# Side-chain replacements in a minibinder against Regulator of RpoS

The target is Regulator of RpoS from Nitrospirota, possibly just one domain of it: MAIMIVEDNVVSAKLVEGLLQRAGYQTVTAKHGKEALELLPTICNVQLIITDYLMPEMNGIELIQQLKTLPGLRDIPAIILSAHCDVPTVKVARGLHCNAILVKPVKKEQLLERVQEVLSTQPLVLHSKFDVSDALQIGEEEYQELIDILAAQVDETIPIAVLEESTSHEPMSETLNQLLSALAESASLLGADKFSHLYAKLVADKALTRSQLPALLRVLQELALELSARRSPKKVNDPAKAPPPKEASAA

The starting design is a helical minibinder of 90 residues: MERLRKAFERYAEFYERGDVSEEAREAARDFYEAMKEELERYEAEDFFDYSFGYLNRQHPLAFSDMMTKFLRENPEAREKKREVIEKRRQ

In silico complex, binder last:
Amino acid sequence: MAIMIVEDNVVSAKLVEGLLQRAGYQTVTAKHGKEALELLPTICNVQLIITDYLMPEMNGIELIQQLKTLPGLRDIPAIILSAHCDVPTVKVARGLHCNAILVKPVKKEQLLERVQEVLSTQPLVLHSKFDVSDALQIGEEEYQELIDILAAQVDETIPIAVLEESTSHEPMSETLNQLLSALAESASLLGADKFSHLYAKLVADKALTRSQLPALLRVLQELALELSARRSPKKVNDPAKAPPPKEASAA
Amino acid sequence: MERLRKAFERYAEFYERGDVSEEAREAARDFYEAMKEELERYEAEDFFDYSFGYLNRQHPLAFSDMMTKFLRENPEAREKKREVIEKRRQ
Repeated sequence: MAIMIVEDNVVSAKLVEGLLQRAGYQTVTAKHGKEALELLPTICNVQLIITDYLMPEMNGIELIQQLKTLPGLRDIPAIILSAHCDVPTVKVARGLHCNAILVKPVKKEQLLERVQEVLSTQPLVLHSKFDVSDALQIGEEEYQELIDILAAQVDETIPIAVLEESTSHEPMSETLNQLLSALAESASLLGADKFSHLYAKLVADKALTRSQLPALLRVLQELALELSARRSPKKVNDPAKAPPPKEASAA
Repeated sequence: MERLRKAFERYAEFYERGDVSEEAREAARDFYEAMKEELERYEAEDFFDYSFGYLNRQHPLAFSDMMTKFLRENPEAREKKREVIEKRRQ
């Protein structure tokens, strides 16, 4: 998980970067909104954007407006850093999926508290075993069976999604559509809300296309990471069974 | 696959830190080139099984970012992956 900092002043950027890194967050810095837009599609682990309001090329509001037009990026939360917090700025920011405005100079505690608050309102990648088991009224063995099924669905879907993302000119295959639909249903039942919410939104917006596979893949991989701690270990490939090199067999 | 694994682990460490330095970029290039070389050394099925079955599970986001770029830029690798998927969906 990374936080993108969009700030044209090098000293200000270093200060914010340092505060976040000392608190344990990974950061990526862009000097203005245009650079941020060029970087975001290539860095798919950004979970929060902290942007200055006034910047050359593209200001912070314009950046957020552009993100709203880009599938897969439009739901990334944003914090705006401003010299002044006035009513027009707050009103525009609230309408643009902006989660907070902070007045400069930014204090450590204020920044970290707001970052934590914003991140805590995002849908969870996967709810806890106890919350899910309680909601479904199931025991630990039944939960384990269902989680192993979800993990297998993720394992089957990811390689196909990776391949189809690489060929963005073609329609999404019926196979991938069926896998994603089944996975979304399982995800909704088992508390994988980040994926099920994203999928439902893309379906509702009629935007479920190969151009959205980067966003879906990002969430699927986060889910795979969470599932790796909960799934049964017998499905893990053993690296000691790596196949022999072709060159070795020729020799 | 040791070269592939080592190159991936180095790349993934920089990736998870959010590191975009020149050293991080070098690690990414090294992993990309290792994938090209190892796909030629191994049967495609074995290369992709190791990649998706082991590397992906270690660092999923780092893996998928690089693998999608690799497949996008290497049509022969894409076709090999398509063939592997089709054989297993029977």

The site is mostly helical. One target stretch presents I158, P159, I160, V162 and L163, flanked by the acidic D155, E156 and E165. A neighbouring helix contributes Q221 and L225, and a proline-rich tail runs through P243 and K246. The starting design lays helices 3, 4 and 5 against the helical surface, while the loop before its helix 3 meets the tail.

All structures and binding effects here come from computation, not experiment. Each step modifies the working design, meaning the best one so far, and is compared with it.

## Step 1: D49N

Versus the starting design, the D49N variant is predicted to be the weaker binder. D49, on binder helix 3, has no steady contact with the target, and asparagine removes its charge while keeping nearly the same shape. Yet the variant cannot be placed on the target reliably. The contacts don't explain why, and the starting design stays.

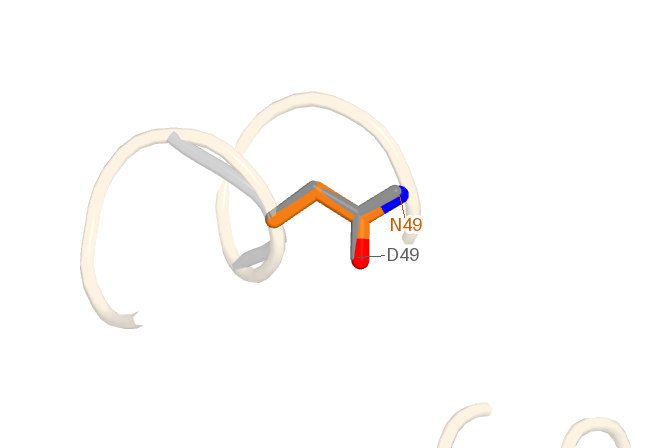
D49N overlaid on the earlier pose, with no target residue near enough to draw; close-ups show old side chains in gray, new ones in orange and target residues in blue. These views use one predicted model apiece and draw its polar contacts as dashes; the text follows the consensus of the predictions, so the two can differ.

## Step 2: T68V

Introduced into the working design, T68V produces a large gain in predicted binding. T68, on binder helix 4, rests against target V162 and E165. Valine keeps both contacts and also reaches S166. It has threonine's branched shape with a methyl in place of the hydroxyl, so it probably covers the nonpolar V162 without the cost of burying a polar group.

Nearby, binder R72 trades its salt bridge with target E165 for a hydrogen bond to that residue's backbone. Binder R5 and E43 pick up the tail at P239 and K246, while binder M1 and L61 lose P243 and E222, respectively. T68V is carried forward.

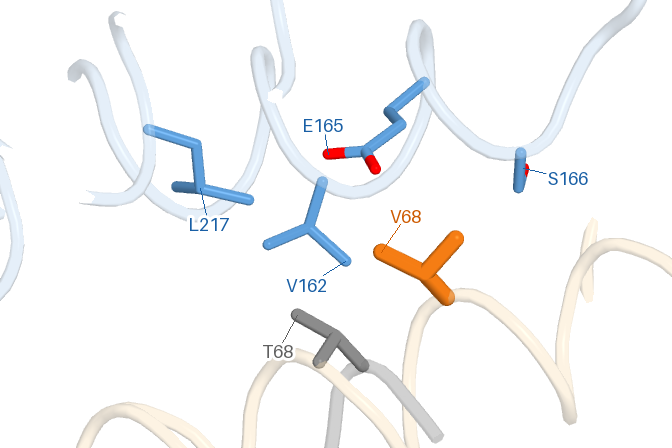
T68V with target V162, E165, S166 and L217.

## Step 3: R41A, Y50L and R72L

In this binder, R41A, Y50L and R72L together sharply reduce predicted binding. All three original residues touch the target. R41, on helix 2, lies against P245 and forms a backbone hydrogen bond with K246. Y50, on helix 3, meets N237 and P239. R72, on helix 4, bonds to the E165 backbone and touches S166.

The variant has no dependable bound arrangement. Leucine cannot supply arginine's side-chain hydrogen bond or tyrosine's flat ring, and alanine has little reach, but the loss cannot be assigned to any one replacement. None is kept.

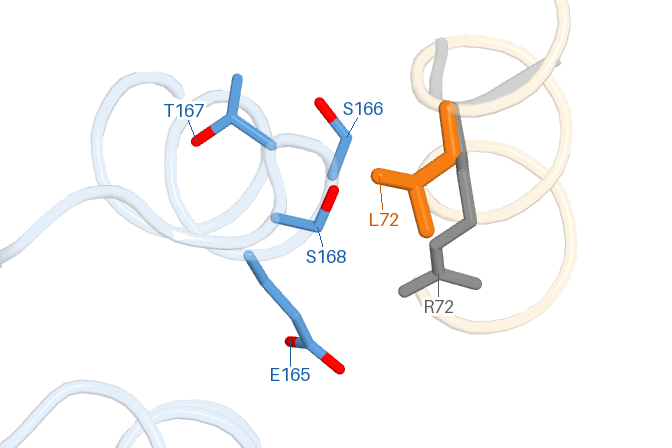
R72L overlaid on the earlier pose, with target E165, S166, T167 and S168.

## Step 4: K6R

Modelling K6R suggests essentially unchanged binding to the target. Neither lysine nor arginine makes a steady target contact from this position on binder helix 1, and the positive charge is preserved, which fits the neutral result. Binder R57 no longer sits close to the like-charged target K234, with no evident benefit. The working design keeps K6.

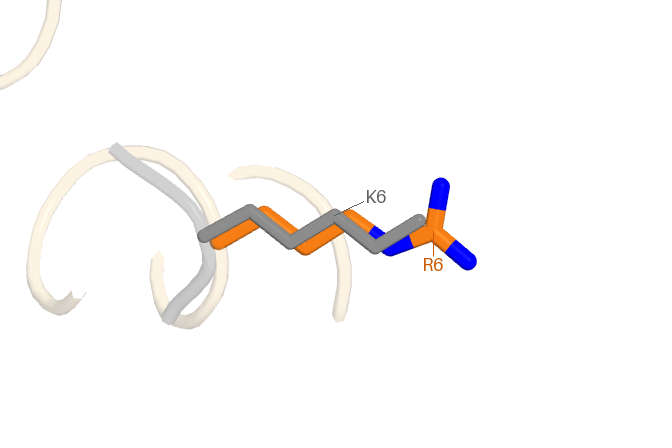
K6R, with no target residue near enough to draw.

## Step 5: K69L

The complex with the K69L variant is predicted to be less tight than that with the working design. Position 69 is next to V68 on binder helix 4, but neither side chain engages the target steadily. Leucine may simply add nonpolar surface with nothing to cover. Binder Y50 also loses target P239, although the contacts offer no direct link to the replacement. K69 stays.

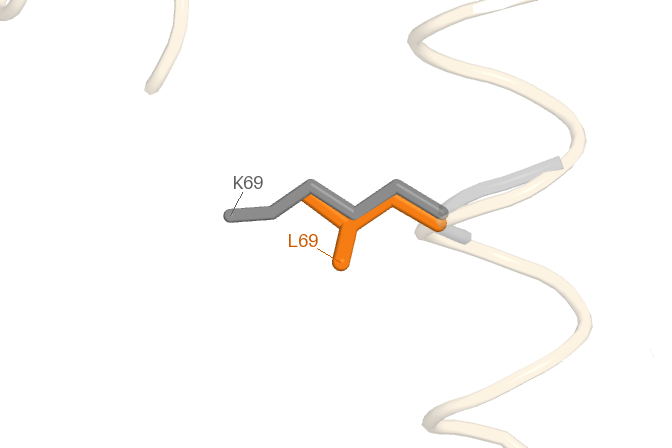
K69L with the old binder overlaid on the new pose and no target residue near enough to draw.

## Step 6: E43S

Compared with the working design, the E43S variant is expected to bind about equally well. E43, in the binder loop after helix 2, leans on target K246, and the shorter serine only grazes it. Opposite charges side by side can look important, but no salt bridge is modelled here, and this contact seems to contribute little. The replacement is not adopted.

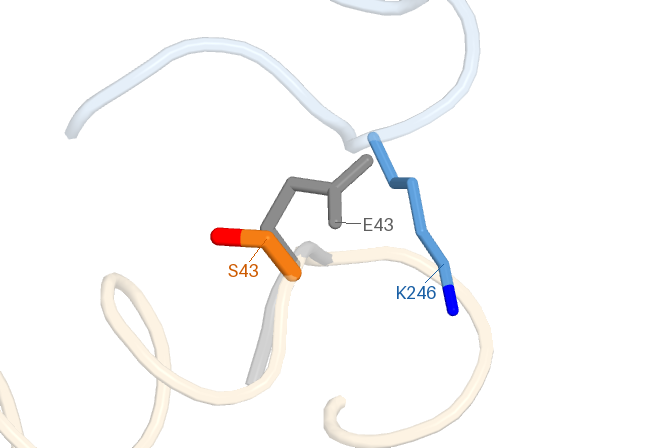
E43S with target K246.

## Step 7: M1I

Putting M1I into the working design produces a loss in predicted binding. The binder's N-terminal methionine touches target A242, and isoleucine touches both A242 and P243. Elsewhere, binder R82 gains a salt bridge with target E170, while binder Y50 loses P239.

Losing that ring contact may matter, but the contacts do not clearly account for the result. Added contacts alone are no guarantee of improvement. M1 stays.

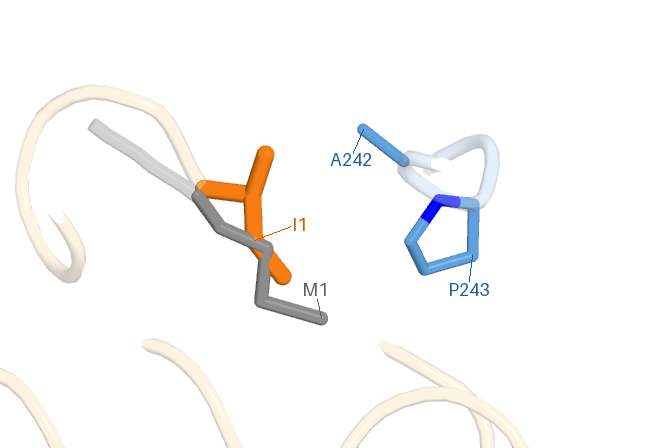
M1I with target A242 and P243.

## Step 8: V68N

In this binder, V68N greatly reduces predicted binding. Valine sits against target V162, E165 and S166, whereas with asparagine the model finds no convincing complex.

The position now has a clear order: valine, then threonine, with asparagine also far behind valine. Both less favored residues bring polar groups to the surface of V162, and asparagine gives up the branch close to the backbone as well. The likely preference is for a compact, nonpolar side chain. V68 stays.

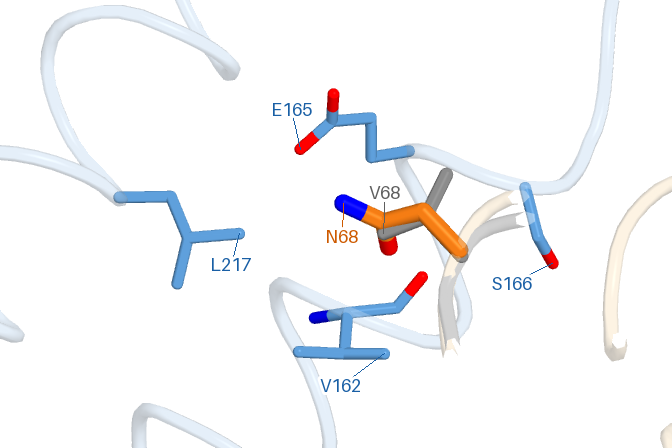
V68N overlaid on the earlier pose, with target V162, E165, S166 and L217.

## Step 9: D49Q, Y54D and N56M

Modelling D49Q, Y54D and N56M together suggests much poorer binding. All three lie on binder helix 3. D49 only brushes target N237, Y54 rests on V236 and P239, and N56 hydrogen-bonds to Q221.

No reliable binding geometry emerges for the variant. Aspartate puts a charge where a ring covered nonpolar residues, and methionine lacks the amide that pairs well with glutamine. Either could hurt, as could D49Q, and this step cannot separate them. The set is dropped.

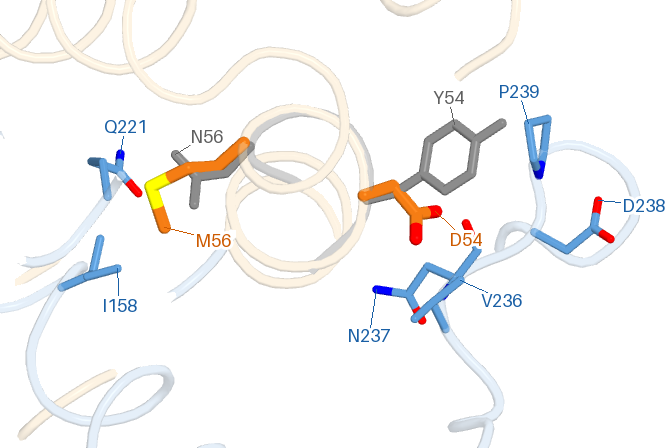
Y54D and N56M overlaid on the earlier pose, with target I158, Q221, V236, N237, D238 and P239.

## Step 10: D46L

The D46L variant is predicted to hold the target less tightly than the working design does. D46, early in binder helix 3, lies against target P243. Leucine might seem a natural partner for proline, but it makes no steady contact. Binder M1 and R5 also lose A242 and P239 on the tail, though binder K80 is no longer near the like-charged K246.

Aspartate often stabilizes the start of a helix, so it may help shape the surface that receives the tail. D46 stays.

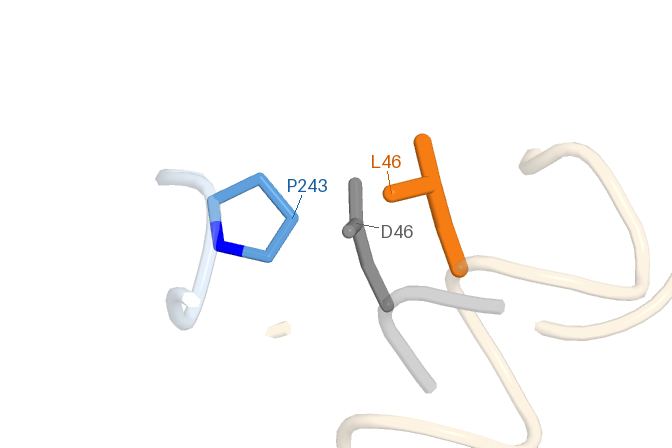
D46L with target P243.

## Step 11: I85T

Against the working design, the I85T variant is predicted to be a far weaker binder. I85, on binder helix 5, packs against target I160, and with threonine the binder has no well-defined placement. Threonine retains the branch but is shorter and carries a hydroxyl. As at position 68, a polar group probably suits this nonpolar face poorly. I85 stays.

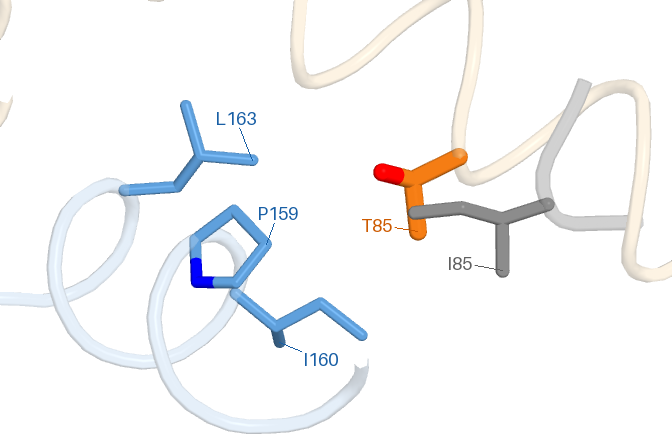
I85T overlaid on the earlier pose, with target P159, I160 and L163.

## Step 12: K6R, D49N and K81L

Introduced together, K6R, D49N and K81L produce a gain in predicted binding. Position 6 remains out of steady contact, and position 49 gives up its faint touch on target N237. On binder helix 5, K81 lies against target P159 and L163. Leucine keeps only L163, while binder I85 picks up P159. Binder Y54 loses target V236.

Leucine against leucine is an attractive explanation, since it takes a charge away from a nonpolar patch. However, K81L is never tried alone. K6R was neutral by itself and D49N was unfavorable in the starting design, but either may act differently here. All three are carried forward and share the credit.

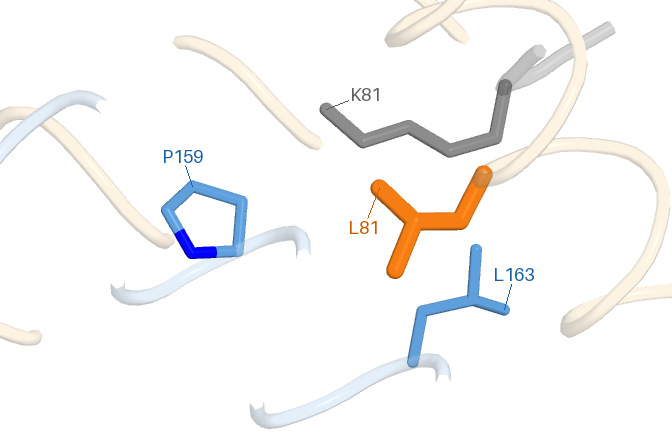
K81L with target P159 and L163.

## Step 13: R41N

In this binder, R41N leaves predicted binding about the same. Position 41 on helix 2 hydrogen-bonds to target K246 backbone to backbone, and asparagine preserves that bond, which probably explains the tolerance. Binder Y42 gains a backbone hydrogen bond to K246 and binder S64 reaches target L217, without a net advantage. The working design keeps R41.

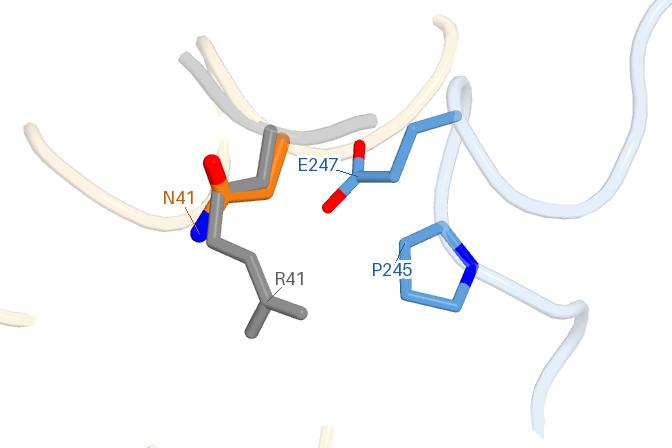
R41N with target P245 and E247.

## Step 14: R41N, N56L and L71N

Modelling R41N, N56L and L71N together suggests far poorer binding. Beforehand, binder R41 bonds to the target K246 backbone, binder N56 hydrogen-bonds to Q221, and L71 on binder helix 4 rests on S166. Afterwards, the complex is too uncertain to read contacts from.

Since R41N alone is tolerated, suspicion falls on the other two. Leucine at 56 cannot make the side-chain hydrogen bond, and asparagine at 71 replaces a good helix former with a poorer, polar one. Neither is isolated, and the set is dropped.

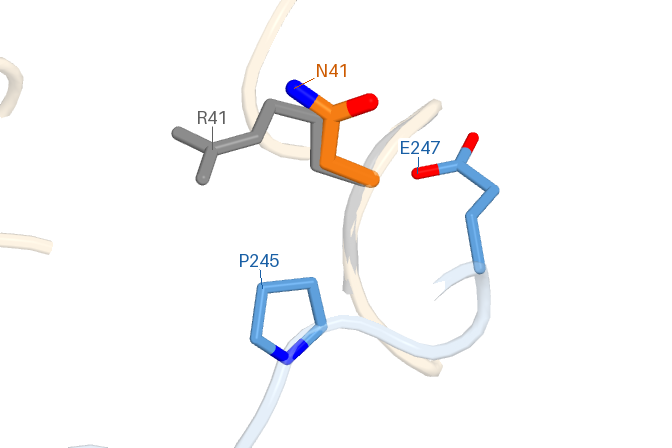
R41N overlaid on the earlier pose, with target P245 and E247.

## Step 15: M67W

The complex with the M67W variant is predicted to be much less tight than that with the working design. M67, on binder helix 4, packs against target V162, which tryptophan hardly reaches despite its size. Flexible methionine can probably settle into a space that a rigid double ring cannot. A new contact between binder L61 and target C44 does not compensate, and M67 stays.

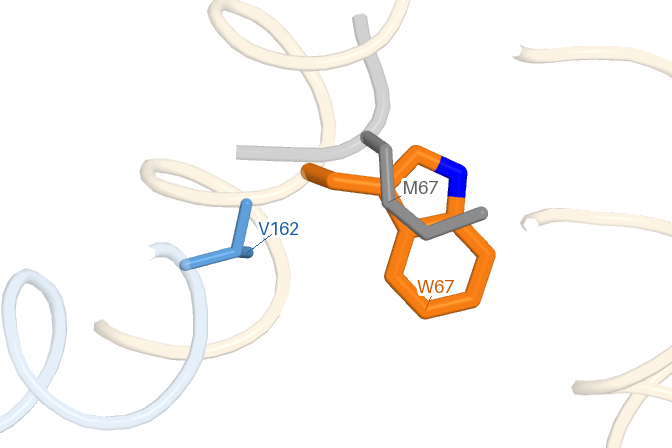
M67W with target V162.

## Step 16: E43D, L61A and I85R

Relative to the working design, the variant with E43D, L61A and I85R is expected to bind far more weakly. In the binder loop, D43 keeps the contact with target K246 and adds a backbone hydrogen bond. On helix 4, shortening L61 to alanine loses target R218 and retains Q221. On helix 5, I85 covers target P159, I160 and L163, while arginine touches only L163.

The binder also shifts. Its E16 meets target L225 and its V20 meets V28 and I43, but its M1, R41 and Y42 lose tail contacts. A charge at 85 plausibly hurts, in line with I85T, though the three replacements cannot be disentangled. None is kept.

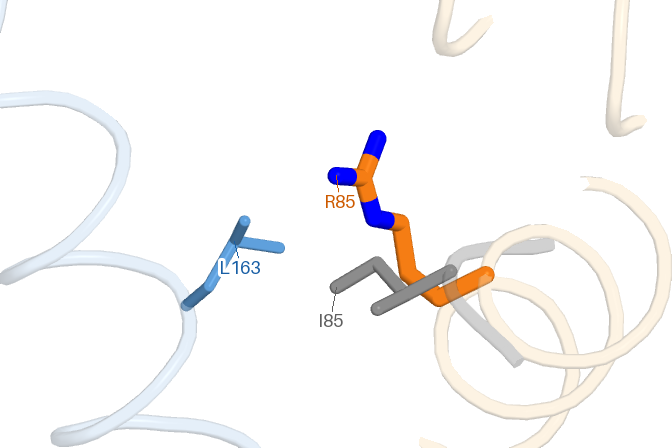
I85R with the old binder overlaid on the new pose, alongside target L163.

## The final design

The best design overall comes from step 12 and carries K6R, D49N, T68V and K81L: MERLRRAFERYAEFYERGDVSEEAREAARDFYEAMKEELERYEAEDFFNYSFGYLNRQHPLAFSDMMVKFLRENPEAREKLREVIEKRRQ

It is predicted to bind far better than the starting design, and its interface is modelled with confidence.

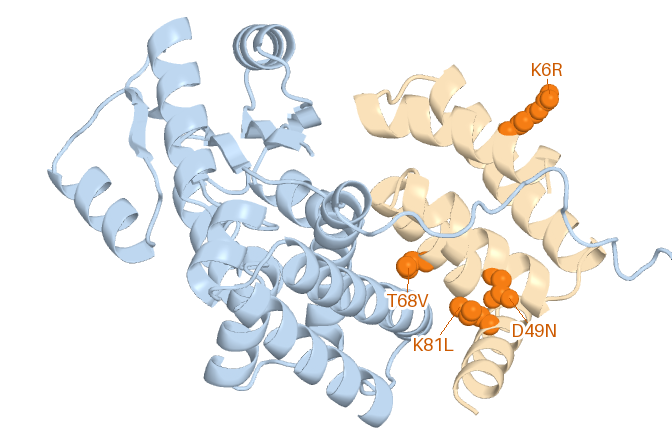
The final complex, with the target in pale blue, the binder in pale orange and side chains that differ from the start as orange spheres.

## What this target wants from a binder

The predictions favor well-fitted nonpolar side chains over the target stretch from I158 to L163. The clearest evidence is for compact valine at binder 68 and flexible methionine at 67, both on V162, and for isoleucine at 85, spanning P159, I160 and L163. Binder L81 on L163 fits the pattern but is supported only in combination, and binder F52 covers I158, P159 and V162 but is untested.

Around that patch, the favored design keeps polar partners: binder N56 and S64 for target Q221, R72 for the E165 backbone, and R57 and R89 for D155 and E156. Their individual contributions are not isolated. Along the target's tail, binder Y42, Y50 and Y54 rest on prolines, aspartate is favored over leucine at 46, and positions 41 and 43 tolerate the smaller polar residues tried singly.

The predictions argue against polar side chains at binder 68 or 85, a bulky ring at 67, and leucine at 46 or 69, where it finds no steady partner on the target.